A nanobody against the clostridial repressor YtrA

The target was the HTH-type transcriptional repressor YtrA from Clostridia.

Target sequence: MIYDEWVFHDVEHIYLQLIKKIRCAIYSGQLSAGEKIPSVREMAKILHINPNTVMRAYKIVSNDKLIVSYRNGQYSVTTDEQYIAKSERILQRYFVVLTSIICLH

Starting nanobody, numbered sequentially along the chain: EVQLVESGGGLVEAGGSLRLSCVASGLTSTILSMAWFRQVPGQEREFVSHIRVIKDKTYYADSVKGRFTISRDNAKNAMYLQMNELKPDDTAVYYCAAGLFGGGLRIEPEDYVFWGQGTQVTVSS

A model of the two together, with the target as the first chain:
């Protein structure tokens, strides 16, 4: 699982780091359009972090329309492949994003 | 820095086949997507085909679907375009392109950072 390689540091809030890791996995193609991702509880167990931290990160990424929540508590990457490419281009133009090195390795 | 070099273009009769190659050199580990575009003089570059480095998922323009096949050889840092059942309308300069990200549907020239010099494909009737 790609999540086994995810590590967190102390200089930034964990939920912000998790948001960046999820975006990076989507934009790199490690997570495909429509691919299921772990539930909040499952992800918290995998990463050894507080479920509330995962829930906060998932809410933000879902509000950005990169992941979709289902009423059974499951999440997936959006199926809108054109949106994935478009949102990455907008992010690069609008903000300084230092994700390319992390995403490529 | 990444350099892309295309080869395999040429003159072929309608109905024939060609195989284009694109060899990448330099910091090739930074590449997560590759694509072929084509251009006729006086027109904008047209998307032909795209391949993701991760999972090797492919996508084709409707005009070439079923006739063209994109593939990669990771060991050689190479990408190929097998072009079958060629038509005069396929005549163009074909460009190899590479990008830093592979997620989503990457069909715009702006999705790609590195470009080759182009190779001419001419299909006679």
């Amino acid at each position: 699982m790609i999540y086994d390689e995810w590590v967190f540091h102390d200089v930034e809030h964990i939920y912000l780091q998790l948001i960046k890791k999820i975006r990076c996995a989507i934009y790199s193609g490690q997570l495909s359009a429509g691919e299921k991702i772990p539930s909040v509880r499952e992800m918290a167990k995998i990463l050894h972090i507080n479920p509330n931290t995962v829930m906060r990160a998932y809410k933000i990424v879902s509000n950005d329309k990169l992941i979709v929540s289902y009423r059974n508590g499951q999440y997936s990457v959006t199926t809108d492949e054109q949106y994935i490419a478009k949102s990455e281009r907008i992010l690069q133009r609008y903000f300084v994003v230092l994700t390319s090195i992390i995403c490529l390795h | 820095e990444v350099q892309l070099v295309e080869s395999g273009g040429g003159l072929v009769e309608a109905g024939g086949s060609l195989r284009l190659s694109c060899v990448a050199s330099g910091l090739t580990s930074t590449i997560l997507s590759m694509a072929w575009f084509r251009q006729v003089p006086g027109q904008e570059r047209e998307f032909v085909s795209h391949i993701r480095v991760i999972k090797d998922k492919t996508y084709y323009a409707d005009s070439v679907k079923g006739r063209f096949t994109i593939s990669r050889d990771n060991a050689k840092n190479a990408m190929y375009l097998q072009m079958n059942e060629l038509k005069p309308d396929d005549t163009a300069v074909y460009y190899c392109a590479a990008g830093l990200f592979g997620g989503g549907l990457r069909i715009e020239p702006e999705d790609y950072v590195f470009w080759g010099q182009g190779t001419q494909v001419t299909v006679s009737s």

All structures and binding effects described here were computed, and would need to be confirmed by experiment.

Following I107T in the binder's CDR3, predicted affinity was about the same as for the starting design, which remained the reference. Neither isoleucine nor threonine made lasting contact with the target, so the change in polarity apparently had little to act on.

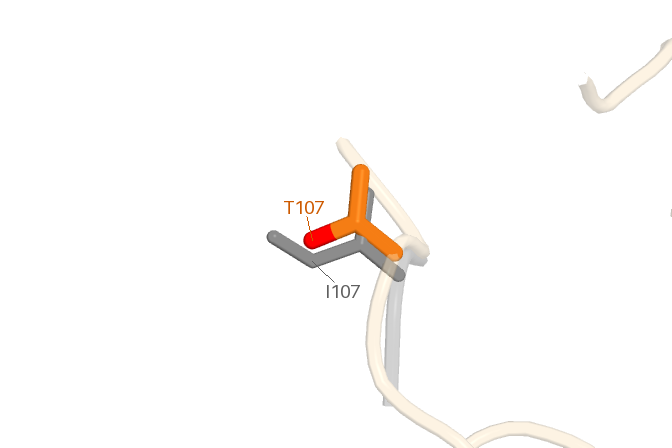
I107T, with the old side chain gray and the new one orange; target residues, blue in the close-ups, are too distant to appear here. Here and below, any dashes link polar atoms that lie close in one sampled model; a bond that most other predictions lack is treated as absent in the text.

Adding L100I and R106G was predicted to make binding tighter. Binder position 100 merely traded a glancing contact with target L104 for one with Q92. Binder R106 had rested against target A85 and formed a salt bridge with E88, and glycine gave up both. In exchange, the backbone of binder G103 and G104 hydrogen-bonded to E88, and binder F101 reached target L91. Removing the arginine may have let the loop settle around the carboxylate, although the two mutations were not separated. Both were carried into the new reference.

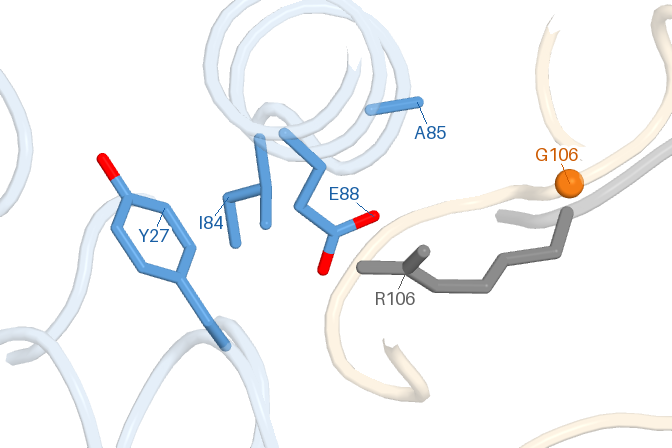
R106G with target Y27, I84, A85 and E88.

When V113L was modeled, the stability of the complex was essentially unaffected. Leucine lay against target Q92 as valine had, suggesting that either aliphatic side chain could serve. Elsewhere, the salt bridge from binder K57 to target E81 disappeared without evident net cost. Valine was retained.

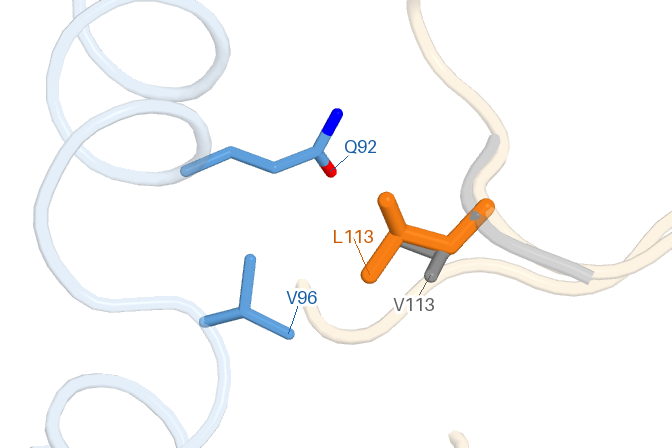
V113L with target Q92 and V96.

Following F101H, predicted affinity fell far below that of the reference. Binder F101 had nestled against target Y27, E88, L91 and Q92, whereas the mutant could not be placed reliably on the target. The smaller, more polar imidazole was probably a poor match for the aromatic ring and aliphatic carbons of this patch.

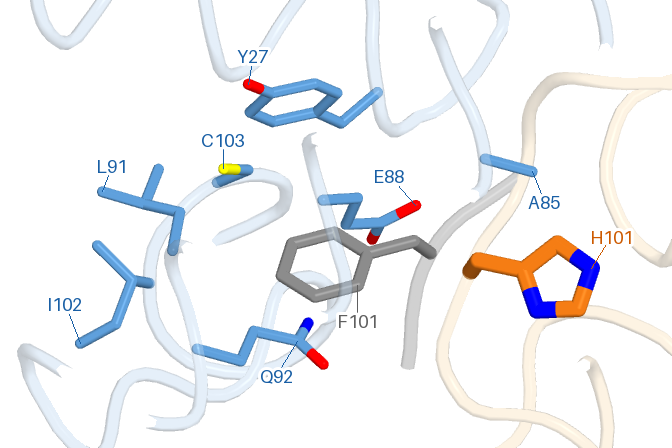
F101H with target Y27, E88, L91 and Q92.

Adding V53I and E110N was expected to tighten binding. Binder position 53, in CDR2, had no persistent target contact before or after. Binder E110 had only grazed target R89 and Q92, whereas N110 made a backbone hydrogen bond with Q92. Binder L32 also came to rest against target L104. The new hydrogen bond offered a plausible explanation, but an indirect contribution from V53I could not be excluded. Both mutations joined the reference.

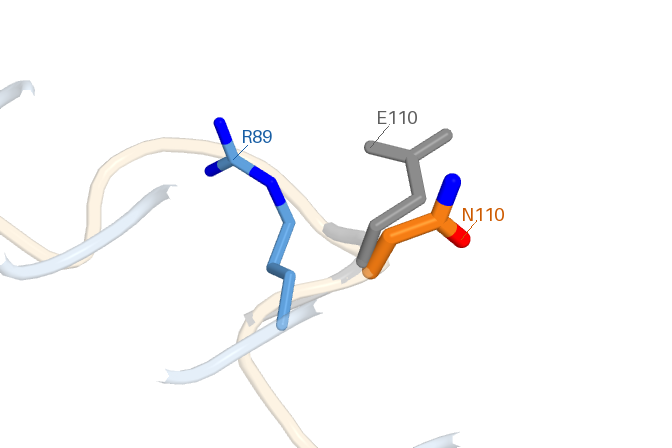
E110N with target R89.

Modeling I54V left the complex about as stable as before. Valine covered the same target loop residues, G29 and Q30, so the extra carbon of isoleucine seemed to contribute little. The reference kept I54.

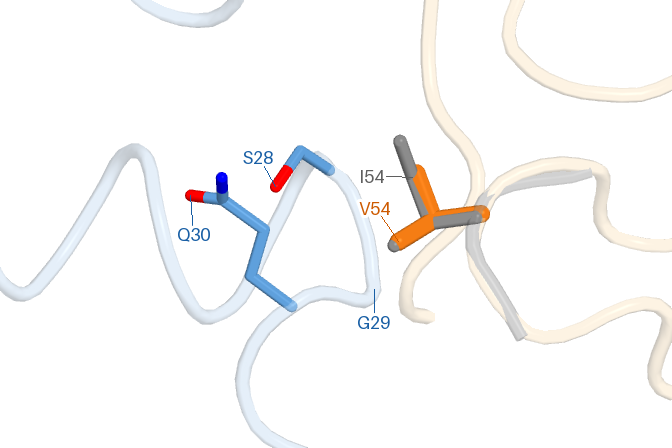
I54V with target S28, G29 and Q30.

Following G102H and D111Q, computed affinity decreased sharply. In the reference, binder G102 formed a main-chain hydrogen bond with the backbone of target Y27, and binder D111 formed a salt bridge with target R89. The mutant had no dependable bound arrangement and was dropped. Histidine may have obstructed the close approach of the backbones, though the longer, neutral glutamine could also have contributed.

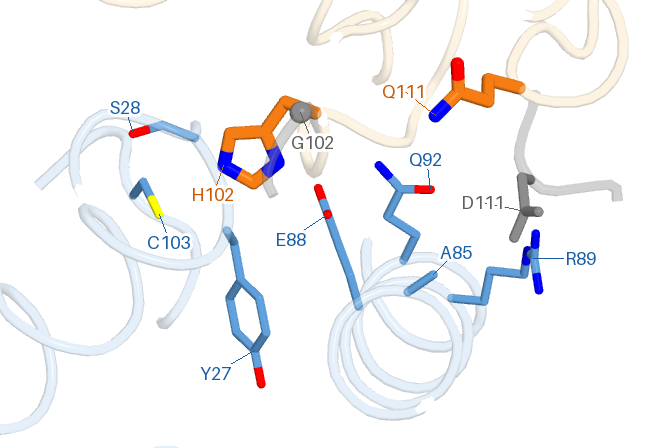
G102H and D111Q with target Y27, S28, A85, E88 and R89.

Adding D111N was predicted to make binding tighter. Asparagine gave up the salt bridge with target R89, but still lay against that residue and hydrogen-bonded to it, while gaining a hydrogen bond to the backbone of target A85. An amide can donate hydrogen bonds as well as accept them, which probably suited this site better than a carboxylate. Binder E108 also settled against R89, while binder L32 lost contact with target L104. This mutant became the reference.

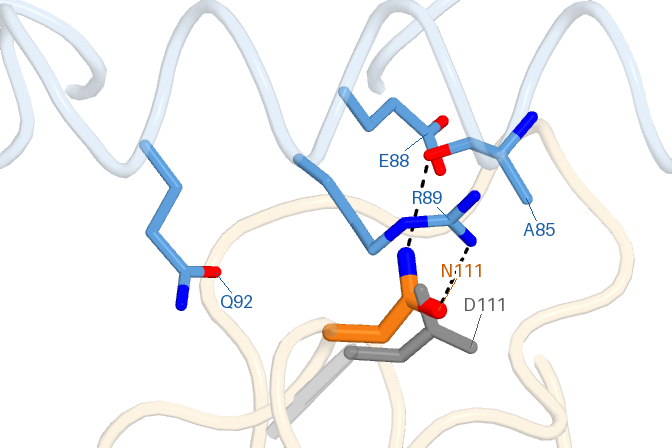
D111N with target A85, E88, R89 and Q92.

When I100T and G104N were modeled, the complex was strongly destabilized, and no clear binding mode emerged. Binder I100 had made no regular target contact, but the backbone of binder G104 had hydrogen-bonded to target E88. Replacing that glycine may have distorted the loop, or a polar residue at 100 may have weakened its internal support. Neither mutation was kept.

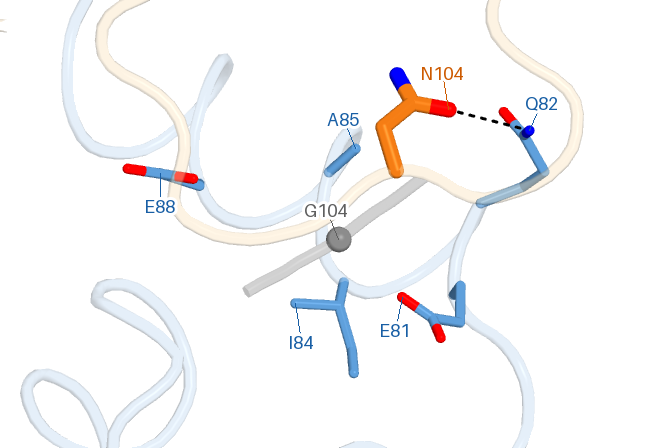
G104N with target E81, Q82, I84, A85 and E88.

Following F101H and Y112Q, predicted affinity decreased greatly, leaving the binder's position uncertain and the reference unchanged. Binder Y112 had only brushed target Q92, while binder F101 had occupied the patch around target Y27 and L91. Since F101H alone had been very damaging, this mutant revealed little about Y112Q.

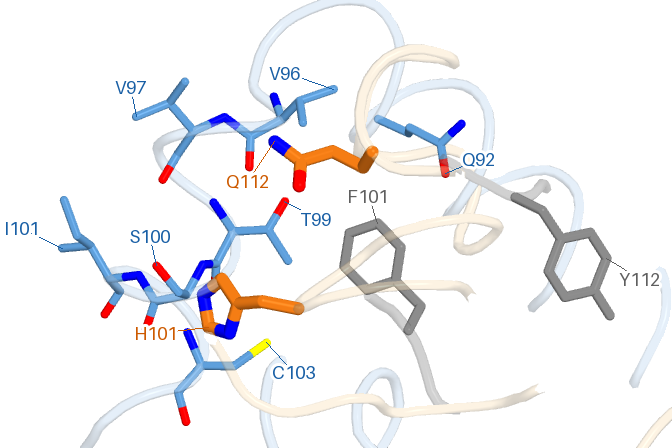
F101H and Y112Q, superimposed on the reference pose, with target Q92, V96, T99 and C103.

Adding I100N and L105G was expected to make binding much weaker. Binder L105 had both leaned on target E81 and joined it through a hydrogen bond between backbones, whereas binder I100 had no firm partner on the target. No trustworthy complex was obtained, and the pair was discarded. Losing two hydrophobic side chains could have removed packing at the interface and loosened CDR3 itself.

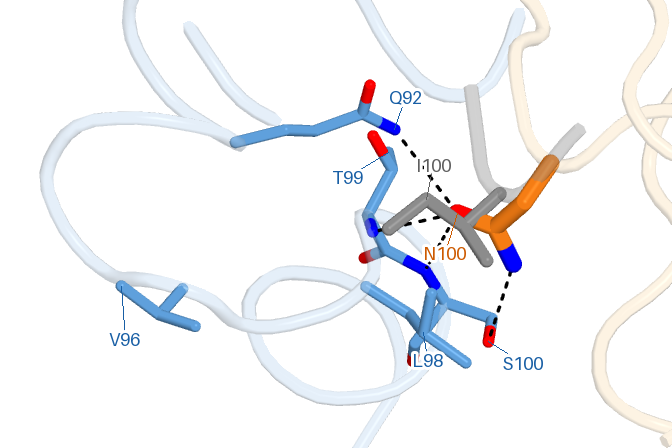
I100N with target Q92, V96, L98, T99 and S100.

When L32M and F101Y were modeled, the complex was severely destabilized. Binder L32, in CDR1, had touched target S28, and binder F101 had sat among target Y27, E88, L91 and Q92. The mutant's contacts could not be assigned with confidence. The tyrosine hydroxyl may have been hard to accommodate there, but its effect was not separated from that of methionine. The reference stood.

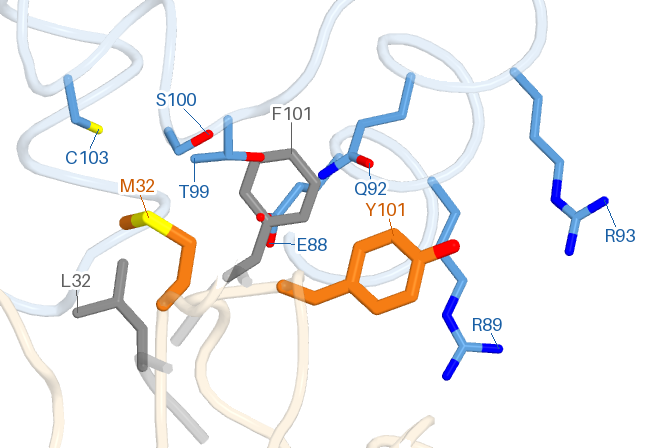
F101Y and L32M with target E88, R89, Q92 and C103.

Following N110T, predicted affinity was maintained. Threonine preserved the backbone hydrogen bond with target Q92, consistent with an interaction that did not require the asparagine amide. The reference retained N110.

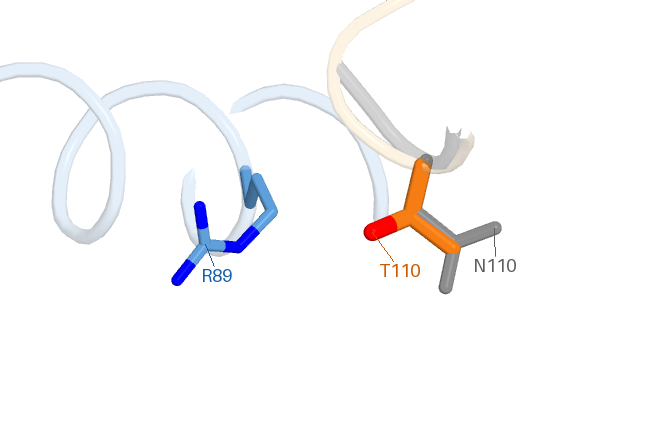
N110T with target R89.

Adding F101L and L105I was predicted to weaken binding greatly. Binder L101 touched the same target residues as phenylalanine had, and binder I105 still lay against target E81 but lost the main-chain hydrogen bond to it. Binder N110 and V113 also lost their interactions with target Q92. Leucine may have filled the aromatic site less well, or the β-branched isoleucine may have shifted the loop. Preserving hydrophobic character was evidently not enough, and both mutations were set aside.

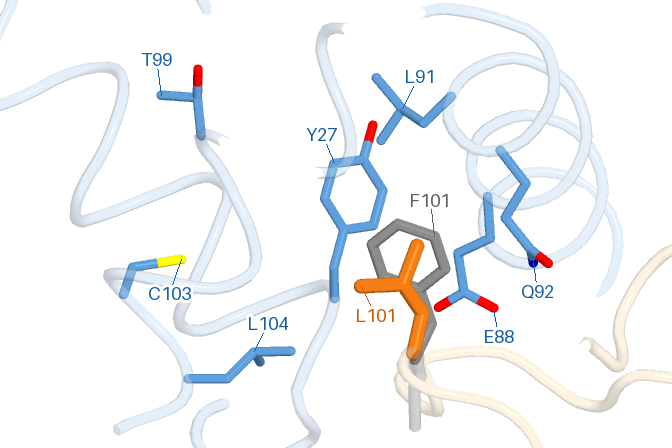
F101L with target Y27, E88, L91 and Q92.

When I100L and N111D, both returns to starting residues, were modeled, the complex was destabilized. Binder L100 only skimmed target Q92. Binder D111 recovered its salt bridge with target R89 but lacked the hydrogen bond to target A85, and binder E108 no longer rested on R89. This agreed with the earlier preference for asparagine, while leaving the contribution of position 100 unresolved. The reference kept I100 and N111.

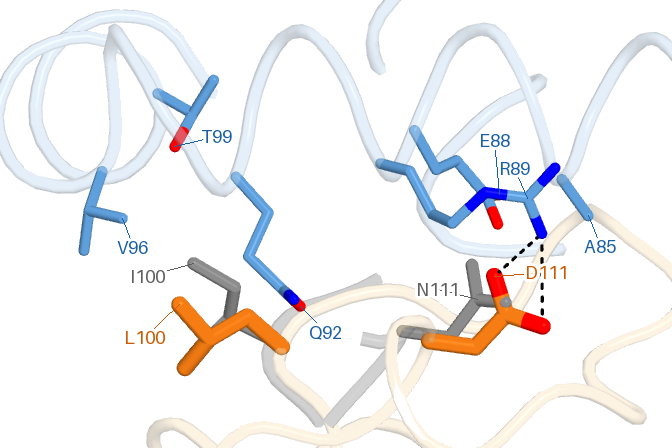
N111D and I100L with target A85, E88, R89 and Q92.

Following G103S and G106V, computed affinity dropped steeply, and the mutant found no convincing placement. The backbone of binder G103 had linked target Y27 and E88 through hydrogen bonds, while binder G106 had lightly touched target A85. Added side chains may have crowded this stretch or disfavored backbone angles that glycine adopts easily. Neither mutation was carried forward.

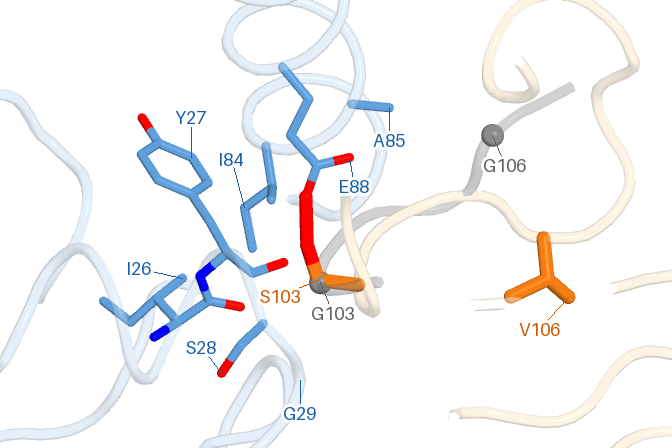
G103S and G106V with target Y27, S28, I84, A85 and E88.

Adding G102Q was expected to make binding far weaker. Binder G102 had paired with the backbone of target Y27, but with glutamine no reliable bound structure was found. This single mutation isolated the sensitivity of position 102 and, in keeping with the earlier histidine mutant, suggested that the loop could not accept a bulky side chain there. Glycine was retained.

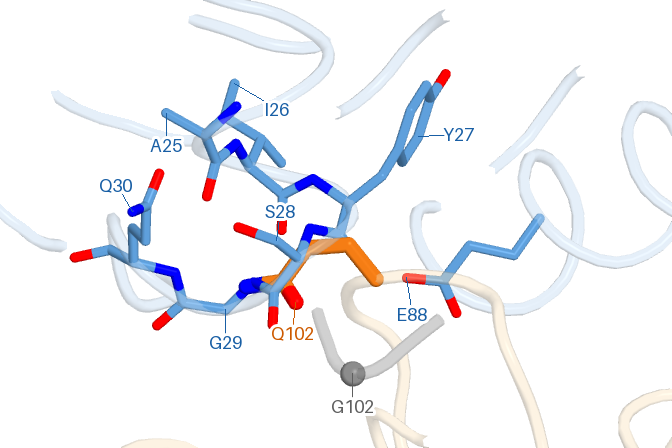
G102Q, superimposed on the reference pose, with target I26, Y27, S28, G29 and E88.

The best design overall was the reference established by D111N. It carried V53I, L100I, R106G, E110N and D111N, had a confidently modeled interface, and was predicted to bind far better than the starting nanobody.

Final sequence: EVQLVESGGGLVEAGGSLRLSCVASGLTSTILSMAWFRQVPGQEREFVSHIRIIKDKTYYADSVKGRFTISRDNAKNAMYLQMNELKPDDTAVYYCAAGIFGGGLGIEPNNYVFWGQGTQVTVSS

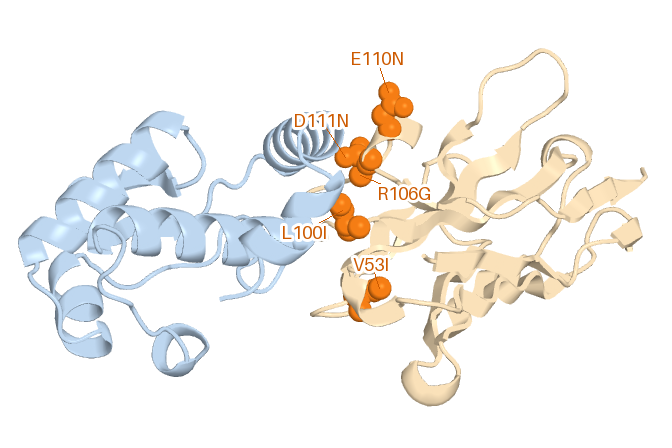
The final complex, with the target pale blue, the binder pale orange and side chains that differ from the start shown as orange spheres.

For this target, the predictions favored a binder whose CDR3 combined an aromatic anchor with a glycine-rich stretch. Phenylalanine was preferred at binder position 101, against target Y27, E88, L91 and Q92. Glycines at 102 to 104 offered backbone hydrogen bonds to target Y27 and E88, leucine at 105 engaged target E81, and glycine at 106 was favored in combination with isoleucine at 100. Farther along, a neutral asparagine at 111 suited target A85 and R89 better than aspartate, while asparagine or threonine at 110 and valine or leucine at 113 served beside target Q92.

The other loops completed the interface. Binder L32 met target S28, and isoleucine or valine at 54 covered target G29 and Q30. The basic binder residues R52 and K57 paired with target E81, and binder K55 with target Q30, S32 and E35, although the need for these charges was never tested by mutation.

The predictions argued most directly against histidine at binder position 101 and glutamine at 102. Other replacements from 101 to 105 were tried only in double mutants, but all fared much worse. Salt bridges did not need to be preserved at all costs, since predicted binding improved in the mutants that exchanged those at 106 and 111 for hydrogen bonds.